Mutational analysis of a nanobody designed against an MmcQ/YjbR family protein

The target is an MmcQ/YjbR family DNA-binding protein, or possibly one domain of it. The site spans strands, loops and part of a helix, and mixes aromatic, aliphatic and polar side chains. All structures and binding outcomes described here are computed predictions, not measurements.

Target sequence: MQSQRFGPDCEVFKIFDKMFMLIGAYSGKLLVTIKCKPEKSLEYQELYPLISAGYHLNNKHWISIASGDEITADLLQDLIKDSYDLVAGKLPVKERKLIQNV

Starting nanobody sequence: QVQLVESGGGLVQVGGSLRLSCVVSGSIFSRSIVGWYRQAPGKRREMVADILPVGITDYAGSVKGRFTISRDNAKKTSYLQMNNVKPEDTGVYYCRLENMYDYWGQGTQVTVSS

A model of the two together, with the target as the first chain:
Amino acid sequence: MQSQRFGPDCEVFKIFDKMFMLIGAYSGKLLVTIKCKPEKSLEYQELYPLISAGYHLNNKHWISIASGDEITADLLQDLIKDSYDLVAGKLPVKERKLIQNV
Amino acid sequence: QVQLVESGGGLVQVGGSLRLSCVVSGSIFSRSIVGWYRQAPGKRREMVADILPVGITDYAGSVKGRFTISRDNAKKTSYLQMNNVKPEDTGVYYCRLENMYDYWGQGTQVTVSS
Repeated sequence: MQSQRFGPDCEVFKIFDKMFMLIGAYSGKLLVTIKCKPEKSLEYQELYPLISAGYHLNNKHWISIASGDEITADLLQDLIKDSYDLVAGKLPVKERKLIQNV
Repeated sequence: QVQLVESGGGLVQVGGSLRLSCVVSGSIFSRSIVGWYRQAPGKRREMVADILPVGITDYAGSVKGRFTISRDNAKKTSYLQMNNVKPEDTGVYYCRLENMYDYWGQGTQVTVSS
């Protein structure tokens, strides 16, 4: 866990050394930041007021999700899984094989 | 096509107050993170405060408790309320709009005199 990279109130989640999720606290509110394809990023930002460009990150490939009733647990799980899969799919073959047996 | 115009800068005495405004010409304002940055002579541009579309805010440690960022989506305007200003607050203040793209204003000068 490398929460120190983005500030003291931020937790970073990685596959090996590649980040796929951040969870940050801002004024007591949580913001979940995950990797996303640029075209899906635009789509989510248009559909959900609680979803914005990646906070404090390269906003082409990241989105930030604020907590709220409009963000169902199923939607959040899908977004986190998609981020994980996107990052995992770009790993070198050796590393990809290691995580496929999970 | 998207323009950001800062205003409200000027001369202010130590301990005084000043309110900066950033008016955005474009509908993309409501989906964008708005940031205020500043640059003193000879220094790098640094983040001062930012605010998400949903109103979540963050502040540089040096301005916490003294500055307040806000936004009015109907007016496509962000405000930076600067209270209890210090000499270290002197610089050019820039408005930044973040979405898929990065947009910057031209800046407004703030000078804190003792």

Numbering is sequential along each chain and follows no antibody scheme. In the starting binder's CDR1, Arg31 forms a salt bridge with target Glu46, and Ile33 rests on target Ala53 and Tyr55. CDR2 covers a patch that includes target Tyr26, Tyr55 and His56, while CDR3 reaches target Pro38, Leu42, Asn59 and Lys60. Each mutant is made from, and compared with, the best binder so far, called the working design.

Predicted binding with P53H improves. Pro53 in CDR2 lies against target Ser52. Histidine keeps that contact and adds a hydrogen bond to the backbone of target Pro49, which proline cannot donate. Binder Asn99 also gains a hydrogen bond to target Gln45 and contact with Ala53. The mutation is carried forward.

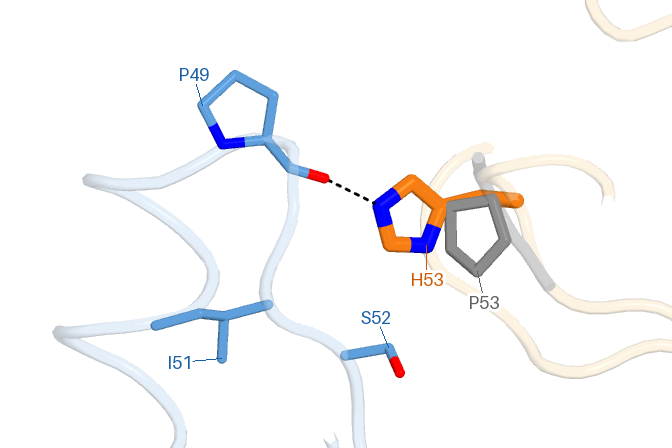
P53H beside target Pro49, Ile51 and Ser52, with the old side chain gray, the new one orange and target residues blue. Each close-up shows one of several predicted models, with close polar atoms joined by dashes; the text goes by what most predictions agree on, which may be fewer bonds.

Introduced into the binder, L52V/D58S gives a predicted affinity that is severely compromised. Binder Leu52 contacts target Leu31 and Tyr55, and binder Asp58 meets target Tyr26, Tyr55 and His56. Shortening both side chains may loosen this packing, but the mutant cannot be placed reliably on the target.

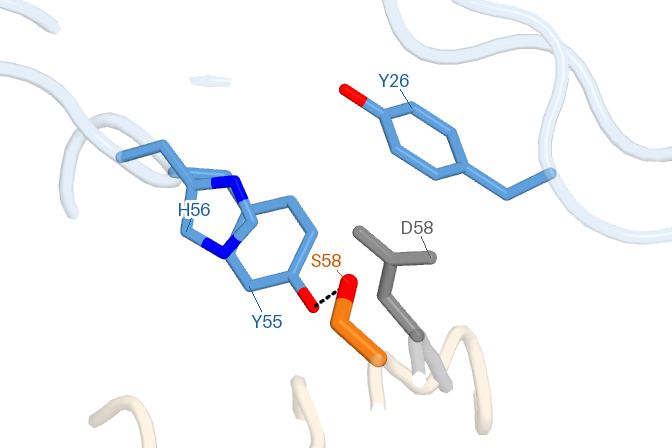
D58S with target Tyr26, Tyr55 and His56.

For the D50P/T57N mutant, the computed result is a large loss of binding relative to the working design. Binder Asp50 hydrogen-bonds to target Tyr55 and His56, whereas binder Thr57 only grazes the site. No dependable complex emerges. Proline would remove those bonds and could distort the strand, although its effect is not isolated.

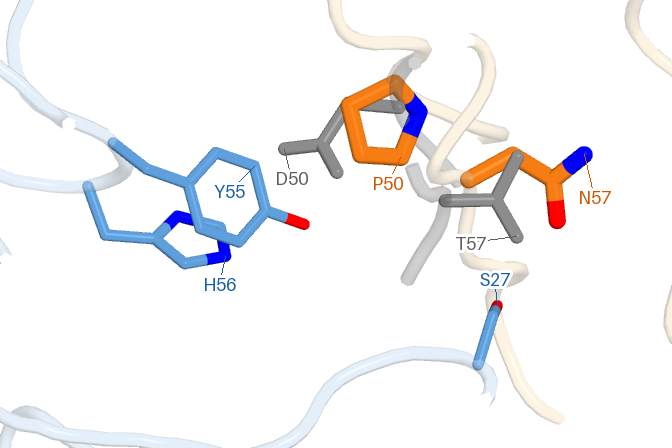
D50P/T57N near target Ser27, Tyr55 and His56.

Introduced into the working design, I33Q produces a steep loss in predicted binding. Isoleucine sits against target Ala53 and Tyr55, and the mutant has no well-defined binding mode. A polar amide may suit this patch poorly in the present arrangement.

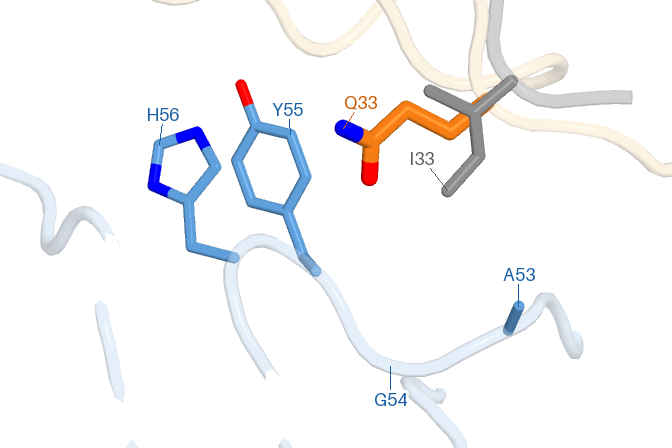
I33Q alongside target Ala53, Gly54, Tyr55 and His56.

Modelled binding with M100E worsens sharply. Met100 in CDR3 lies against target Pro38, Leu42 and Lys60. Glutamate could complement the lysine, but may bring charge too near the two nonpolar residues in this orientation. No reliable structure is available to check this.

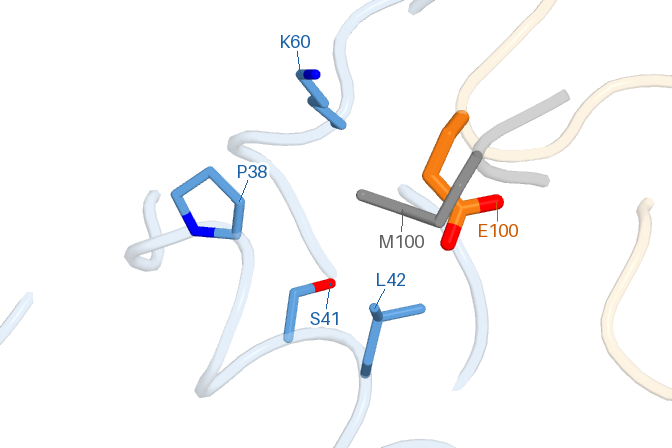
M100E among target Pro38, Ser41, Leu42 and Lys60.

Placed in the binder, I33T gives a much weaker expected affinity. The mutant's position on the target is uncertain. Threonine retains isoleucine's branching but offers less nonpolar surface to target Ala53 and Tyr55, so this working design appears to depend on that packing.

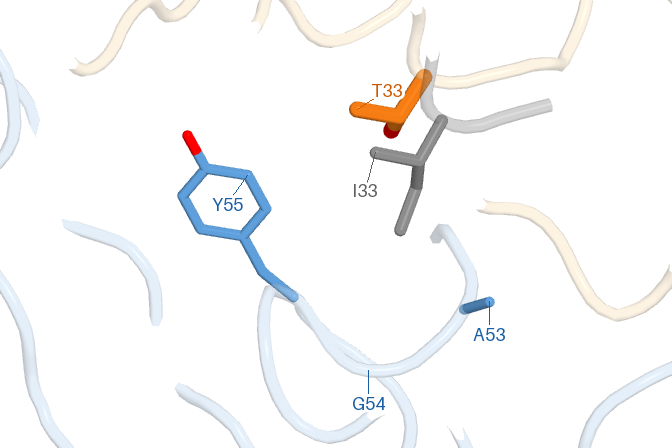
I33T with target Ala53, Gly54 and Tyr55.

When binding is computed for V54G/M100E, the result is a gain over the working design. Binder Val54 contacts target Leu50, whereas glycine merely brushes Pro49. Binder Glu100 keeps methionine's contact with target Lys60 but leaves Pro38 and Leu42. The nanobody shifts, so that its Asp50 hydrogen-bonds to target Tyr26 in place of His56 and its Arg31 meets target Leu42. Binder Leu52 and Ile56 lose contact with target Leu31 and Lys29, respectively. Since M100E alone is unfavorable, glycine plausibly allows an orientation that accommodates the glutamate. Both mutations are kept.

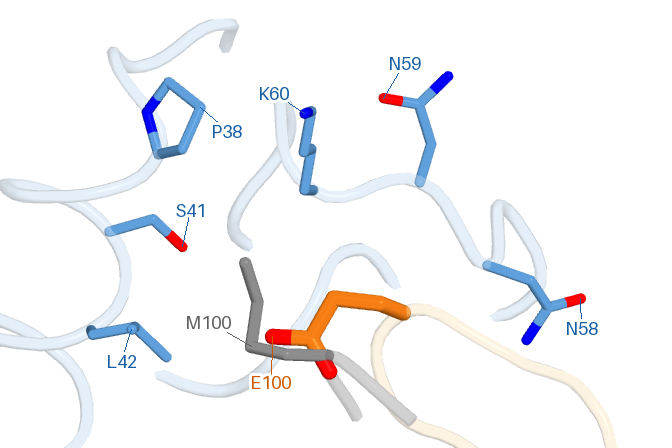
M100E with target Pro38, Leu42, Asn58, Asn59 and Lys60.

In the working design, I51W/T57M produces a large drop in predicted binding. Binder Ile51 only skims target Tyr26, and the backbone of binder Thr57 hydrogen-bonds to target Ser27. The bulkier replacements may disturb the shape of CDR2, but the mutant yields no trustworthy complex.

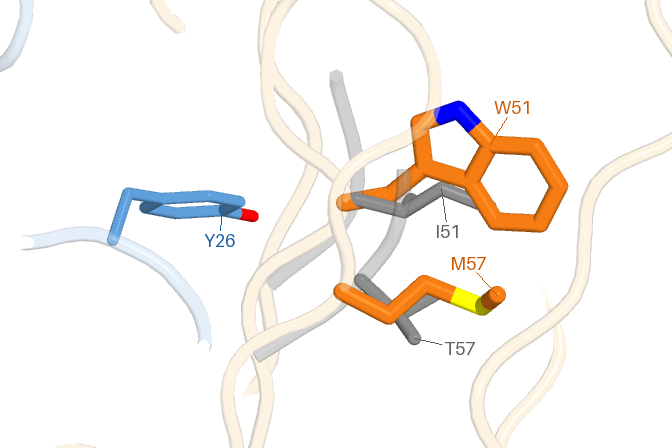
I51W/T57M near target Tyr26, with the mutant laid onto the earlier design's pose.

Predicted binding with E100L/Y101S worsens greatly. Binder Glu100 rests on target Lys60, and binder Tyr101 lightly touches target Asn58. Losing the negative charge beside the lysine is one possible cause, and losing the aromatic ring's support of CDR3 is another. The modelled complex is too uncertain to distinguish them.

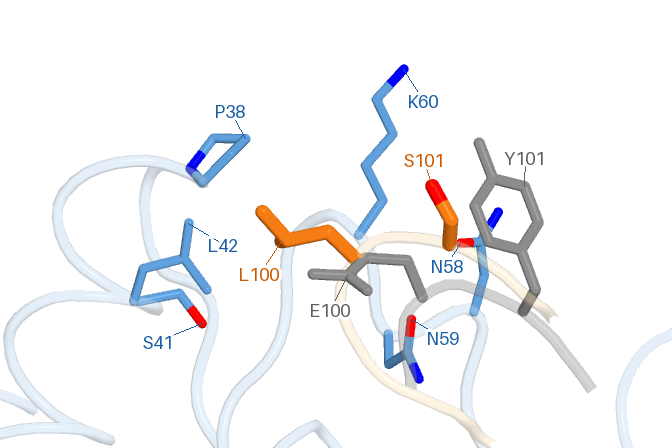
E100L/Y101S with target Leu42, Asn58, Asn59 and Lys60.

Introduced into the current binder, I33T gives a predicted affinity that is improved. Ile33 by now contacts only target Tyr55, and threonine makes no steady contact at all. Elsewhere, binder Glu100 gains a backbone-to-backbone hydrogen bond with target Asn59. The local contacts do not explain the gain, but the reversal of the earlier result suggests that the shifted interface no longer relies on Ile33. The mutation is retained.

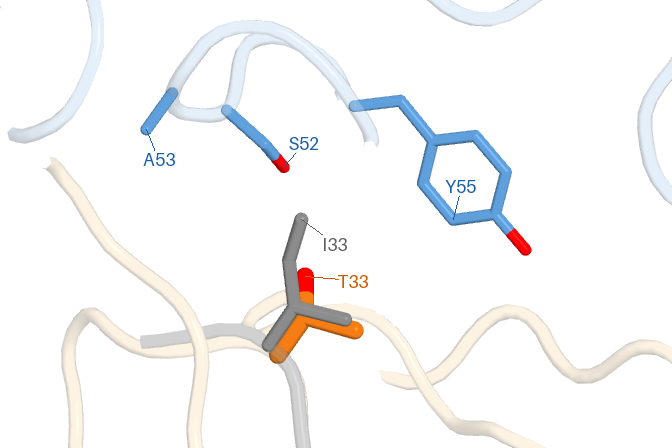
I33T beside target Ser52, Ala53 and Tyr55.

For H53M/D102H, the modelled result is a major loss of binding. Binder His53 lies against target Pro49 and Ser52 and now hydrogen-bonds to the backbone of target Ile51, while binder Asp102 contacts target Asn58. Methionine cannot donate that bond, which may contribute, but the mutant has no settled placement and either mutation could be responsible.

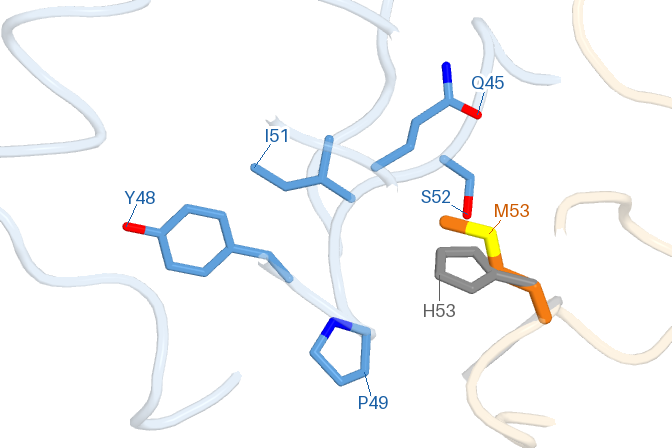
H53M overlaid on the earlier design's pose, near target Pro49, Ile51 and Ser52.

Introduced into the working design, D50T produces a large loss in expected binding. Binder Asp50 packs against and hydrogen-bonds to target Tyr26 and Tyr55. No reliable complex is obtained with threonine, whose short, neutral side chain probably cannot bridge the tyrosines as a carboxylate does.

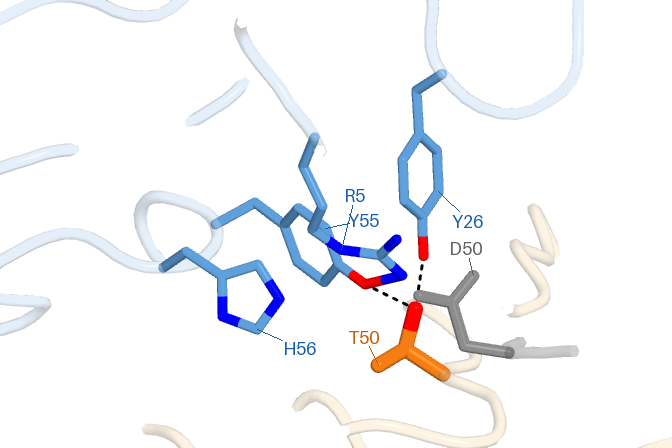
D50T among target Arg5, Tyr26, Tyr55 and His56.

Computed binding with E100K worsens markedly. Binder Glu100 pairs its backbone with that of target Asn59 and lies against Lys60. The mutant's orientation is unresolved, but repulsion between the new lysine and the target's is a reasonable explanation.

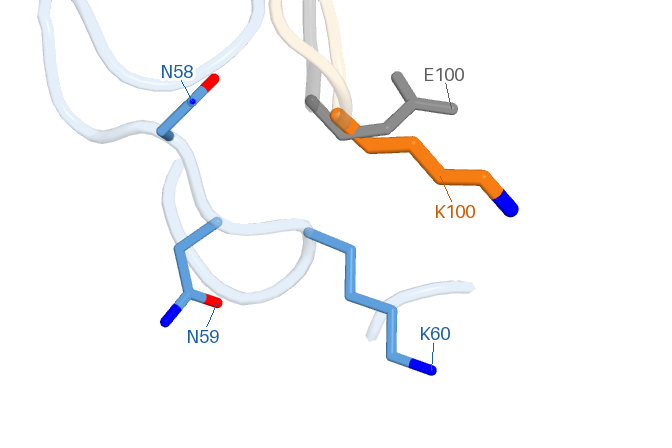
E100K with target Asn58, Asn59 and Lys60.

In the binder, D58H/E98S gives a predicted affinity that is greatly reduced. Binder Asp58 hydrogen-bonds to target Tyr26 and Ser27, and binder Glu98 to target His56 and Asn58. Removing both carboxylates probably weakens polar anchors in CDR2 and CDR3 at once, and no convincing complex remains.

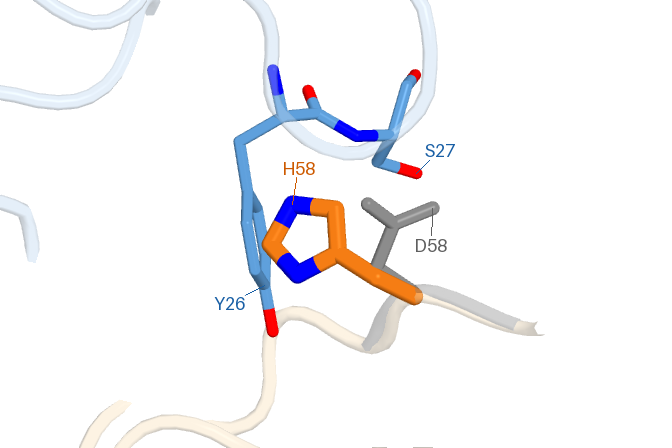
D58H superimposed on the earlier design's pose, beside target Tyr26 and Ser27.

When binding is modelled for I51L, the result falls far below the working design. Binder Ile51 only grazes target Tyr26, and leucine has no stable contact. Binder Thr33, Leu52 and His53 gain packing, but binder Asp50 loses its hydrogen bonds and packing with target Tyr26. Ile51 therefore seems to act indirectly, by positioning its neighbor.

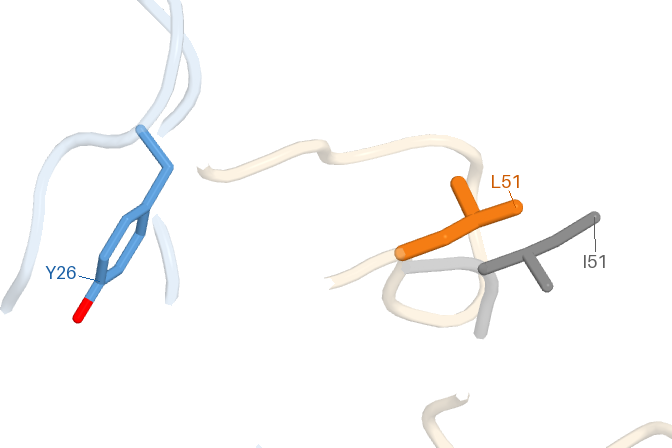
I51L next to target Tyr26.

Added to the working design, L52F/G54Y produces a heavy loss in predicted binding. At binder position 52, phenylalanine keeps target Tyr55 but exchanges Tyr26 for Leu31. Binder Tyr54, unlike glycine, reaches target Leu31, Leu50 and Ala66 and hydrogen-bonds to Ser52. The nanobody moves, restoring its Arg31 salt bridge to target Glu46, and its Asp50 leaves target Tyr26 for His56. The new contacts apparently do not compensate for those lost at Tyr26.

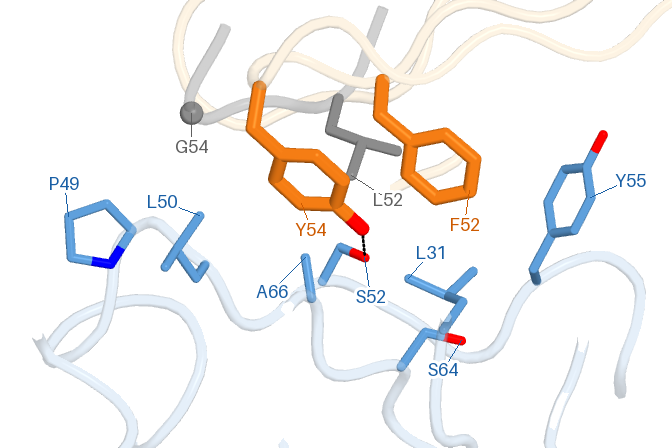
L52F/G54Y with target Leu31, Leu50, Ser52, Tyr55 and Ala66.

Predicted binding with L52F alone worsens severely. Leucine fits against target Tyr26 and Tyr55, whereas the mutant cannot be positioned with confidence. A rigid ring may be too large for the space beside these tyrosines.

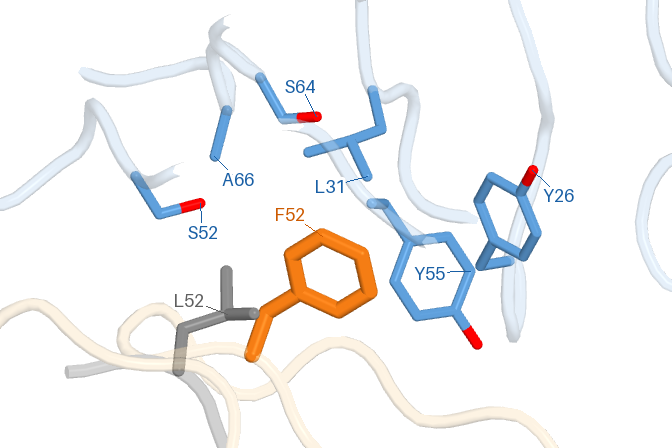
L52F among target Tyr26, Leu31, Ser52 and Tyr55.

Introduced into the binder, I56L/D102N gives an improved computed affinity. Binder Leu56 preserves isoleucine's packing and backbone hydrogen bond with target Tyr26 but releases Leu50. Binder Asn102 contacts target Asn58, as aspartate does. That target residue gains a hydrogen bond with the backbone of binder Tyr101 and loses one with binder Glu98. A small CDR3 adjustment may underlie the gain, though neither mutation is tested alone. Both are carried forward.

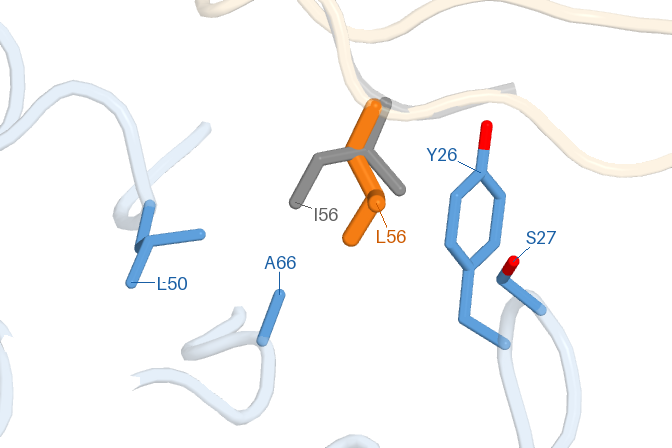
I56L with target Tyr26, Ser27, Leu50 and Ala66.

For the R31Y mutant, the predicted result is a loss of binding relative to the working design. Binder Arg31 by now only brushes target Leu42 and Gln45, while tyrosine settles against Glu46. The contacts do not clearly explain the loss, although a positive charge near that glutamate may be worth more than the added packing.

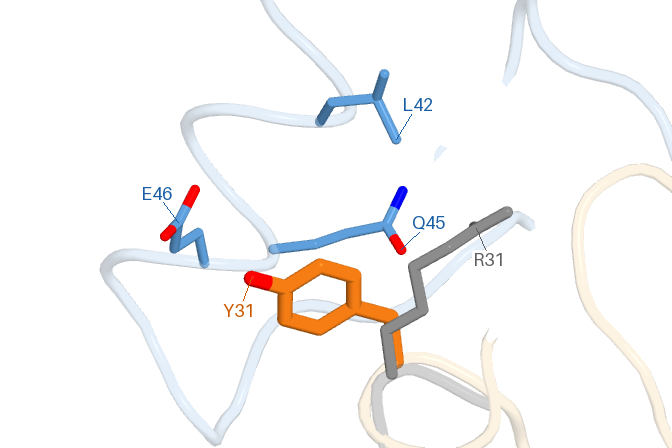
R31Y beside target Leu42, Gln45 and Glu46.

The best design overall carries I33T/P53H/V54G/I56L/M100E/D102N. Its predicted binding is far better than that of the starting nanobody, and its interface is modelled with confidence.

Final nanobody sequence: QVQLVESGGGLVQVGGSLRLSCVVSGSIFSRSTVGWYRQAPGKRREMVADILHGGLTDYAGSVKGRFTISRDNAKKTSYLQMNNVKPEDTGVYYCRLENEYNYWGQGTQVTVSS

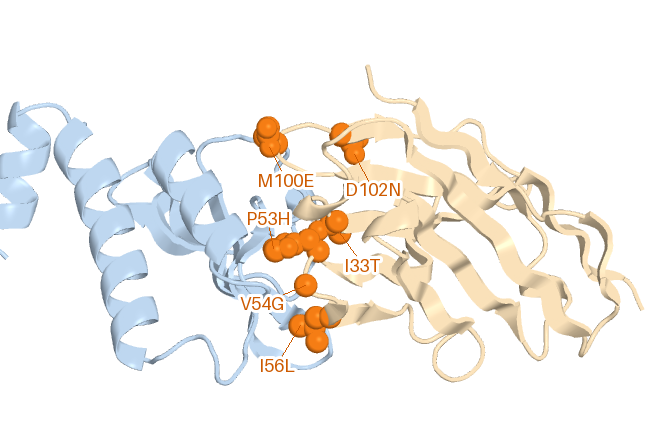
The final complex, with the target pale blue, the binder pale orange and side chains that differ from the start as orange spheres.

The predictions favor a binder whose CDR2 is organized around target Tyr26. This calls for a carboxylate at binder position 50 to bridge target Tyr26 and Tyr55, aliphatic side chains at 52 and 56, and a hydrogen-bond donor such as histidine at 53 to reach the target backbone. Binder residues 56 to 58 hold target Tyr26 and Ser27 through backbone hydrogen bonds, reinforced by the side chain of binder Asp58. In CDR3, glutamates are favored at 98, facing target His56, and at 100, beside target Lys60, while binder Tyr101 and Asn102 engage target Asn58.

The predictions disfavor a positive charge at binder position 100, an aromatic ring at 52, tyrosine at 31, and replacement of Asp50 or Ile51, even by a residue of similar size. Some preferences depend on context: binder Glu100 is favored only alongside Gly54, and Thr33 only once both are in place.